Nanobody design against an integron gene cassette protein

The target is a bacterial integron gene cassette protein, or possibly one domain of it: MLRKGPYLKKEWCIQVLENALRSEPQEGNRYRFWGPIVELEGRILRVITLEDKVTIHNAFPDRGFKP

The starting nanobody, numbered sequentially along its chain, is: DVQLVESGGGLVQAGGSLRVSCAASGRTLSLFAIGWFRQAPGKEREFVAAISWSSGSTYYADSVKGRFTISRDSAKNTVYLQMNSLKPEDTAVYYCAADVLIGGRVSRNPDDWLYWGQGTQVTVSS

This is the structural model for those sequences.
Amino acid sequence: MLRKGPYLKKEWCIQVLENALRSEPQEGNRYRFWGPIVELEGRILRVITLEDKVTIHNAFPDRGFKP
Amino acid sequence: DVQLVESGGGLVQAGGSLRVSCAASGRTLSLFAIGWFRQAPGKEREFVAAISWSSGSTYYADSVKGRFTISRDSAKNTVYLQMNSLKPEDTAVYYCAADVLIGGRVSRNPDDWLYWGQGTQVTVSS
């Protein structure tokens, strides 16, 4: 369940976490992941997890992502 | 796609014990919590218990705390629900379900869960 943008889906977050192009720690003992979404023709979603790298905190599109 | 297959349901006397199992396959389980819901005739599905695959953290409905134990076997990709001190009100179809963890909590709302098994009947006689 995501509070971001119309039509964000849990399945997209799973795709990103399984197939991330990049990941890195961020403030608050969290991690951020970027990955393409097949159903959106490769658009990039940023998924933020807790420190365990699996519990989803937030997700939203990231048009500014550069690998 | 996570496929979930329940087994181990049956008929048991009140006060007895039963273990139901949920075999999971299809995707990386470490992203999921696996849990159990139950539905008695004429009632809505209600949350019973869940376990986070990666951390092993467990969650229980108040009605089953102290009587039911959820566990996992990583080698077999299987989740178990050990049900002790069973009561006639525990009679239900027990469904295995999988969902992702959001905000460090599992949802107790069945509508939030992504994948479901077909259910196994547990009947507790007086």
């Amino acid at each position: 369940m995501l509070r971001k943008g119309p039509y964000l889906k849990k399945e997209w977050c799973i795709q990103v976490l399984e197939n991330a192009l990049r990941s890195e720690p961020q403030e608050g003992n969290r991690y951020r992941f970027w990955g393409p979404i097949v159903e959106l023709e490769g658009r990039i979603l940023r998924v933020i997890t807790l420190e365990d790298k699996v519990t989803i905190h937030n997700a939203f599109p990231d048009r500014g992502f550069k690998p | 796609d996570v496929q979930l297959v329940e087994s181990g349901g049956g008929l048991v006397q009140a006060g007895g014990s039963l273990r139901v199992s949920c075999a999971a396959s299809g995707r990386t389980l470490s992203l999921f919590a696996i849990g159990w819901f139950r539905q008695a005739p004429g009632k809505e599905r209600e949350f019973v218990a869940a376990i986070s695959w990666s951390s092993g953290s467990t969650y229980y409905a108040d009605s089953v705390k102290g009587r039911f134990t959820i566990s996992r076997d990583s080698a077999k990709n299987t989740v178990y629900l050990q049900m002790n001190s069973l009561k006639p009100e525990d009679t239900a179809v027990y469904y295995c379900a999988a969902d992702v963890l959001i905000g460090g909590r599992v949802s107790r709302n069945p509508d939030d869960w992504l994948y479901w098994g077909q259910g196994t009947q547990v009947t507790v006689s007086s």

All structures and binding outcomes here come from computer predictions, not measurements.

1. Problem: Does T28N+L31Y give the target a stronger predicted partner than the starting design? Solution: No, an equivalent one. Both mutations lie in the binder's CDR1 loop. T28 only grazes the target's E18, and N28 has no lasting contact. L31 rests against the target's L17, E18 and V54, and the larger Y31 reaches I14 as well. Elsewhere, the binder's S30 meets target V54 and its I102 meets target I56, but its V100 leaves I56, and its L101 loses both contact with target T55 and a backbone hydrogen bond to I56. Gains and losses may cancel, and the starting design remains the current lead.

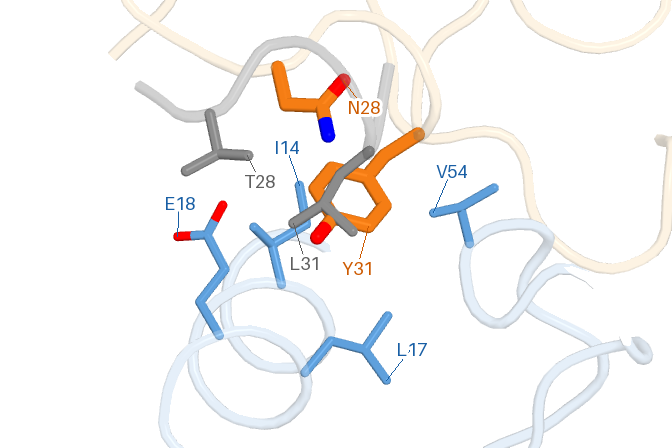
L31Y and T28N are shown with target residues I14, L17, E18 and V54, with old side chains in gray, new ones in orange and the target's residues in blue. Throughout, dashed lines are the polar contacts of just the one model drawn; only those that persist from model to model count as bonds in the text.

2. Problem: Is S54M+L101H predicted to help or hurt? Solution: It hurts. In the current lead, the binder's S54 in CDR2 brushes the target's V54, while L101 in CDR3 lies against the target's T55 and forms a backbone hydrogen bond with I56. The variant cannot be placed reliably on the target, so there are no new contacts to interpret. Either mutation could be responsible, and neither is kept.

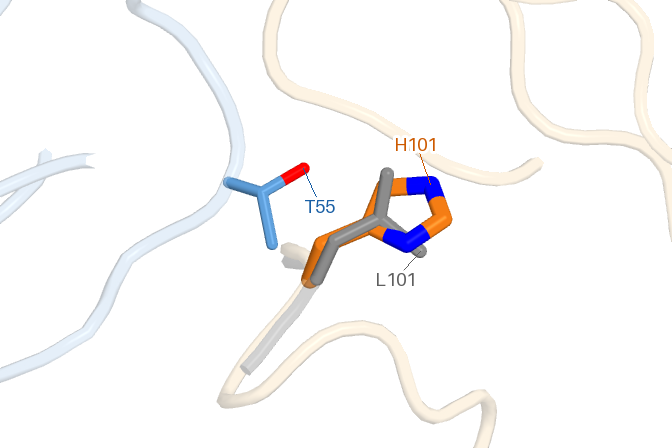
L101H is shown with the target's T55.

3. Problem: Does the L101W variant hold on to the target more tightly? Solution: Seemingly not; its predicted grip loosens sharply. The leucine's contacts with the target's T55 and I56 give way to an uncertain binding arrangement. A backbone hydrogen bond needs the two chains to approach closely, and a bulky, rigid indole ring may obstruct that approach. L101 stays.

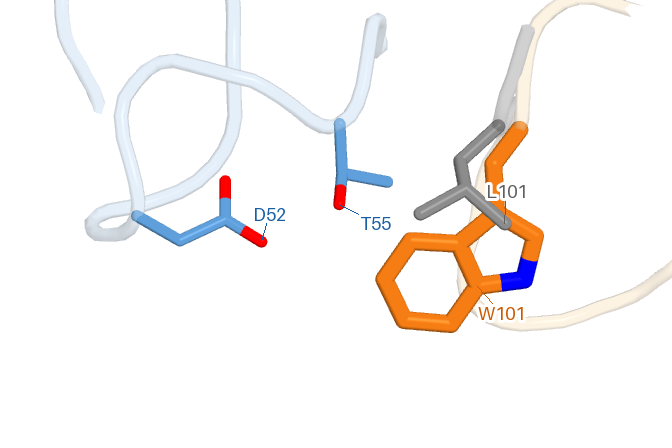
L101W is shown with the target's D52 and T55.

4. Problem: Would the binder be expected to bind better or worse after L31Y alone? Solution: Better. Tyrosine keeps the leucine's contacts with the target's L17, E18 and V54 and adds I14, so its ring plausibly covers more of this largely hydrophobic patch. The binder's S30 and I102 again pick up target V54 and I56, while its R27, V100 and L101 lose side-chain contact with target I14, I56 and T55, respectively. Comparison with variant 1 suggests that T28N offsets the benefit there. L31Y is carried into the current lead.

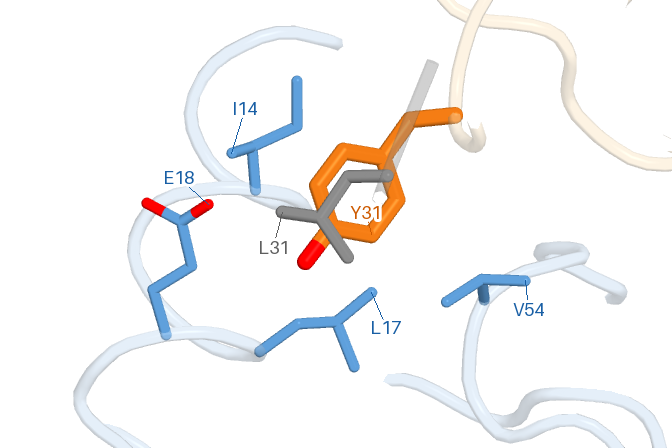
L31Y is shown with the target's I14, L17, E18 and V54.

5. Problem: Does R27P+L101K give the target a stronger predicted partner than the current lead? Solution: No, a comparable one. Proline in CDR1 gives up R27's salt bridge with the target's E18 and makes no stable contact of its own. In CDR3, L101 only skims the target's I56 in this lead, whereas K101 hydrogen-bonds to T55 and pairs with the backbone of I56. The binder also shifts on the target, and its F32 leaves target I14. The flexible lysine may make up for the lost salt bridge, but the effects cannot be separated. Neither mutation is kept.

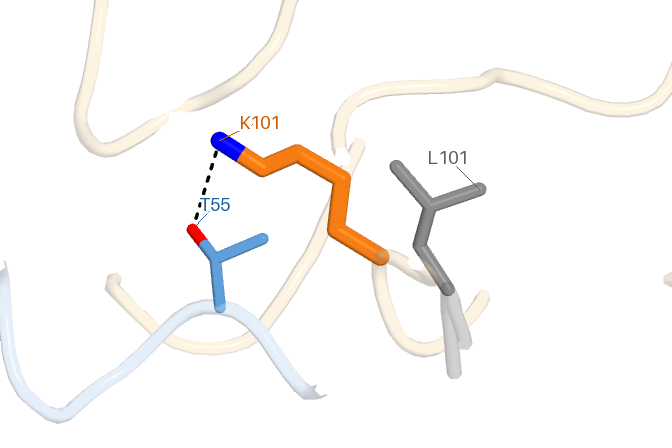
L101K is shown with the target's T55.

6. Problem: Does Y31W help or hurt predicted binding? Solution: It hurts badly. Y31 in CDR1 covers the target's I14, L17, E18 and V54, but with tryptophan there is no trustworthy model of the complex. Since leucine and tyrosine both fit, the fused rings are probably too wide for this patch. Y31 stays.

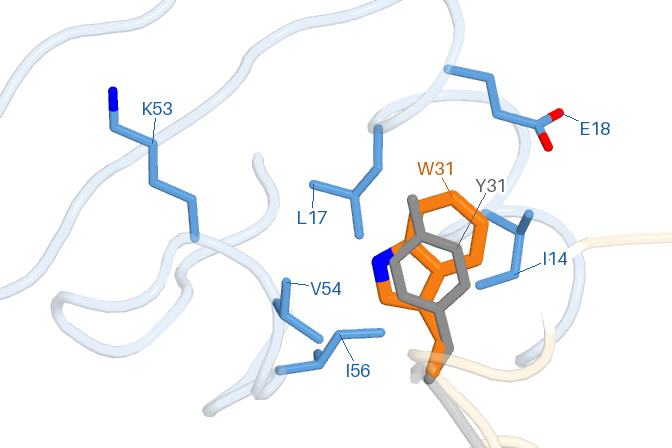
Y31W is shown with the target's I14, L17, E18, K53, V54 and I56.

7. Problem: Does the G103D+Y115R variant hold on to the target more tightly? Solution: Seemingly yes, according to the prediction. Both mutations are in CDR3. G103 offers only a backbone hydrogen bond to the target's I56; D103 preserves it and also lies against H57, hydrogen-bonding to it. Y115 has no persistent contact in the current lead, while R115 brings a positive charge just within reach of the target's acidic E11. The binder's V100 gains a backbone hydrogen bond to target K10, its L114 meets K10 and its I102 meets target L2, although its S30 and F32 lose target V54 and I14. Both new side chains suit their neighbors chemically, so either may contribute, and both are carried forward.

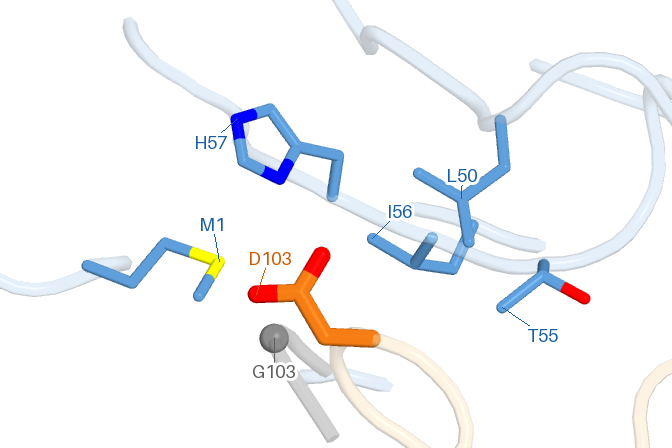
G103D is shown with the target's M1, L50, T55, I56 and H57.

8. Problem: Would the binder be expected to bind better or worse after I102A+L114T? Solution: Much worse, apparently. In CDR3, I102 nestles among the target's L2, K10 and I56, and L114 lies along K10. A102 makes only glancing contact with the target's K10, T55 and I56, and T114 merely brushes E11. The binder's D112 also loses its hydrogen bond to K10 that involves the backbone. Renewed contacts from the binder's F32 to target I14, and from L101 to target T55 and I56, do not compensate. A likely cause is the loss of nonpolar bulk around K10, whose long carbon chain is itself a useful packing surface, though each mutation's share is unknown. Both are dropped.

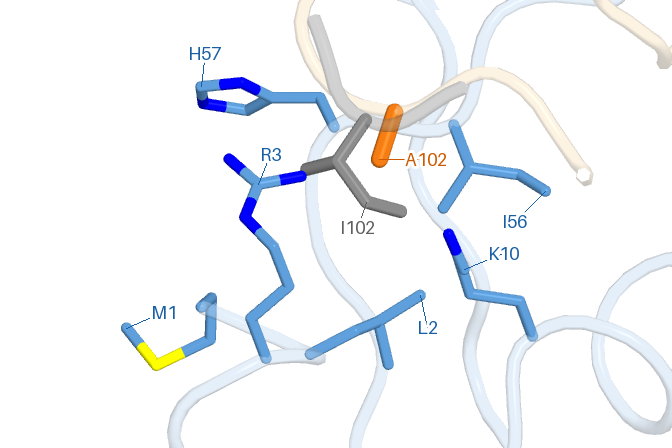
I102A is shown with the target's M1, L2, R3, K10, I56 and H57.

9. Problem: Does G104D give the target a stronger predicted partner than the current lead? Solution: No, an equivalent one. Glycine and aspartate alike only graze the target's T55 from this CDR3 position, and the new carboxylate finds no partner. The binder's F32 regains target I14, while its V100 loses the backbone hydrogen bond to target K10. A short polar side chain appears tolerated without adding anything, and G104 stays.

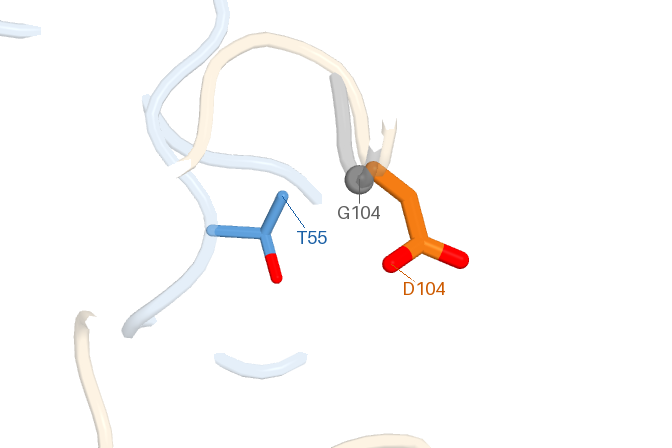
G104D is shown with the target's T55.

10. Problem: Is D99A+G104N predicted to help or hurt? Solution: It hurts a great deal. D99 in CDR3 forms a salt bridge with the target's K10, which alanine cannot replace. N104 lightly touches the target's L50 as well as the T55 that glycine already brushes. The binder's V100 loses its hydrogen bond to target K10 and its contact with I14, and I102 leaves target L2, although F32 and L114 pick up target I14 and E11. Because the similarly sized aspartate is tolerated at 104, the broken salt bridge is the likelier cause, but D99A is not tested alone. The current lead is unchanged.

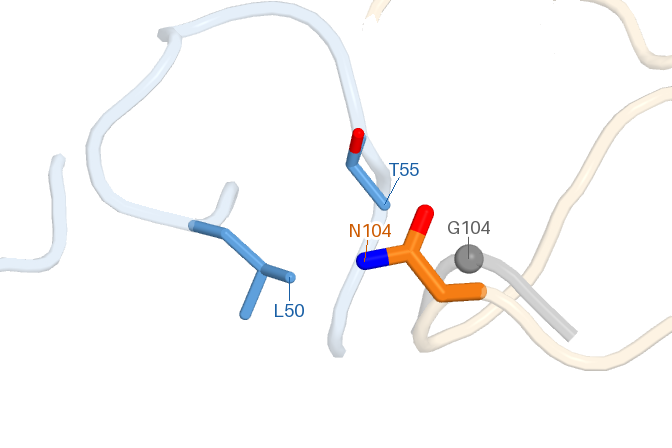
G104N is shown with the target's L50 and T55.

11. Problem: Does the D103L variant hold on to the target more tightly? Solution: Seemingly not; its modelled grip loosens. Leucine keeps the backbone hydrogen bond to the target's I56 and still lies against H57, but it cannot form the aspartate's hydrogen bond with that histidine. The binder's V100 also loses its backbone hydrogen bond to target K10. With size roughly preserved, the result suggests that this CDR3 position benefits from a polar partner for H57. D103 stays.

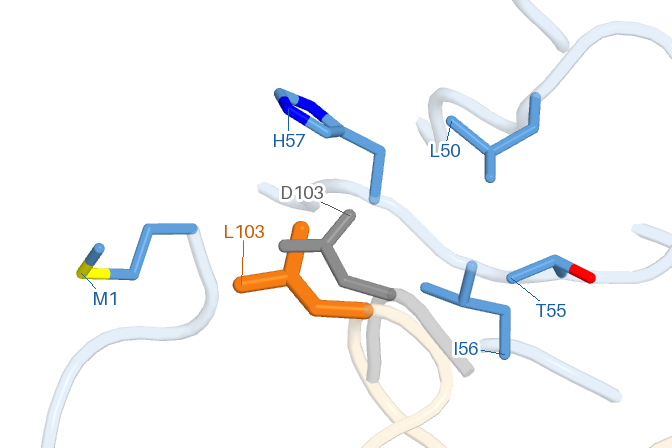
D103L is shown with the target's M1, L50, T55, I56 and H57.

12. Problem: Would the binder be expected to bind better or worse after Y31G? Solution: Far worse, apparently. Glycine removes the side chain that covers the target's I14, L17, E18 and V54, and the prediction no longer settles on a dependable complex. Leaving the patch bare, and perhaps making CDR1 floppier, seems as harmful as overfilling it with tryptophan. Y31 is retained.

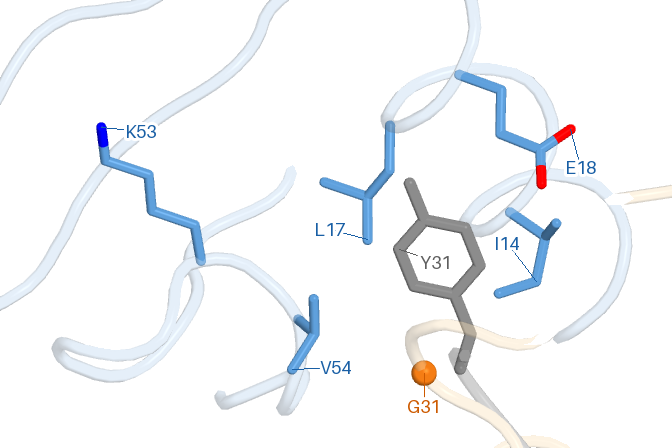
Y31G is shown with the target's I14, L17, E18, K53 and V54.

13. Problem: Does V100W give the target a stronger predicted partner than the current lead? Solution: No, a far weaker one. V100 in CDR3 tucks against the target's helical K10 and I14 and makes a backbone hydrogen bond with K10. With tryptophan, the binder's position becomes uncertain. A space that suits a compact valine probably cannot take an indole ring, and the mutation is dropped.

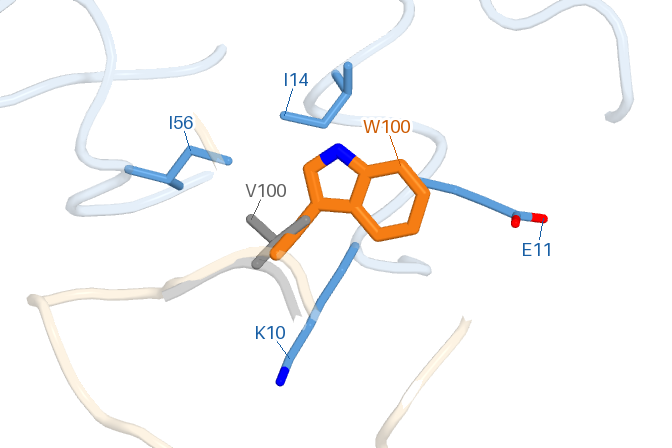
V100W is shown with the target's K10, E11, I14 and I56.

14. Problem: Does Y31L+S52R help or hurt predicted binding? Solution: It helps greatly. The binder's S52 in CDR2 has no regular contact with the target, whereas the long, positive R52 forms a salt bridge with the target's D52 and a hydrogen bond with T55. Returning to leucine at 31 gives up target I14 but keeps L17, E18 and V54. The binder's framework residue D1 gains a backbone hydrogen bond with target E18, and its R27 rests against E18 and hydrogen-bonds to N19. Its V100 loses the hydrogen bond to target K10, and I102 leaves target L2. The new charge pair is a plausible explanation, especially as tyrosine outperforms leucine in variant 4, but S52R is not tested alone and leucine may suit this setting. Both mutations enter the current lead.

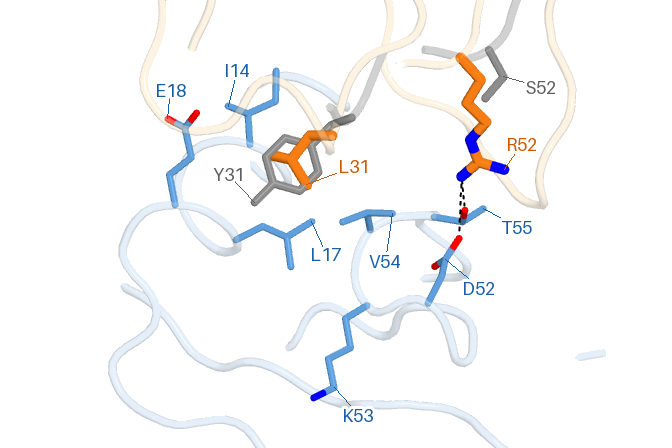
Y31L and S52R are shown with the target's I14, L17, E18, D52, K53, V54 and T55.

15. Problem: Does the L101H variant hold on to the target more tightly? Solution: Seemingly not; its predicted grip loosens. Histidine keeps this CDR3 position's backbone hydrogen bond with the target's I56, and it adds both close contact and a hydrogen bond with T55. These contacts do not explain the decline, although it agrees with variants 2 and 3, which also put a ring here. L101 stays.

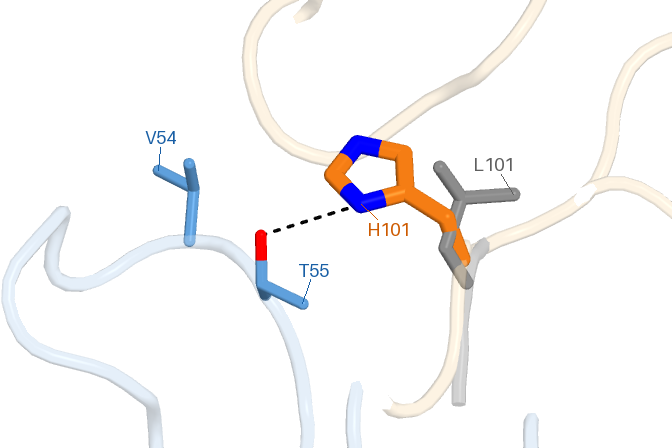
L101H is shown with the target's V54 and T55.

16. Problem: Would the binder be expected to bind better or worse after G104M? Solution: Worse, apparently. Glycine in CDR3 only skims the target's T55, while methionine settles against both L50 and T55. The added contact does not account for the result; a long side chain may crowd or strain the loop in a way that a short aspartate does not. G104 stays.

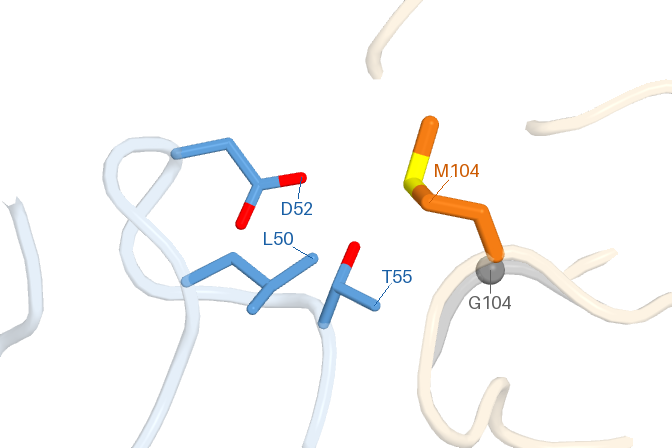
G104M is shown with the target's L50, D52 and T55.

The best design overall is variant 14, which carries S52R+G103D+Y115R relative to the start, with position 31 back at leucine. Its interface is modelled with confidence, and it is predicted to bind far better than the starting nanobody: DVQLVESGGGLVQAGGSLRVSCAASGRTLSLFAIGWFRQAPGKEREFVAAIRWSSGSTYYADSVKGRFTISRDSAKNTVYLQMNSLKPEDTAVYYCAADVLIDGRVSRNPDDWLRWGQGTQVTVSS

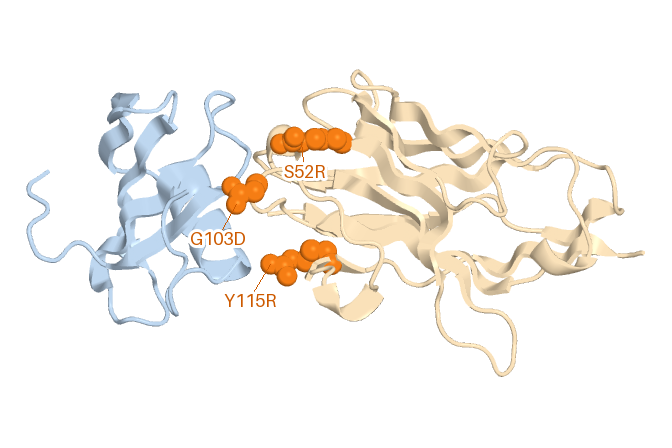
The whole final complex is shown with the target in pale blue, the binder in pale orange and the side chains that differ from the start as orange spheres.

What does this target want from a binder? The predictions favor a CDR3 that surrounds the target's K10 and pairs with the backbone of its I56. The binder's D99 supplies an opposite charge for K10, a compact V100 and the larger I102 and L114 supply nonpolar surface, and L101 and D103 make the backbone hydrogen bonds. In CDR1, they favor leucine or tyrosine at 31 over the target's L17, E18 and V54, with F32 beside target I14.

Around this core, the predictions favor complementary charges. In the final model, the binder's R52 pairs with target D52, its R115 with target E11, and its D103 with target K4 while also hydrogen-bonding to H57. The two arginines each arrive with another mutation, so their individual worth is uncertain.

The predictions disfavor tryptophan at binder positions 31, 100 and 101, glycine at 31, histidine at 101, leucine at 103 and methionine at 104, as well as the paired mutations that strip away charge or nonpolar bulk around target K10. Matching size and charge appears to matter more than simply adding contact.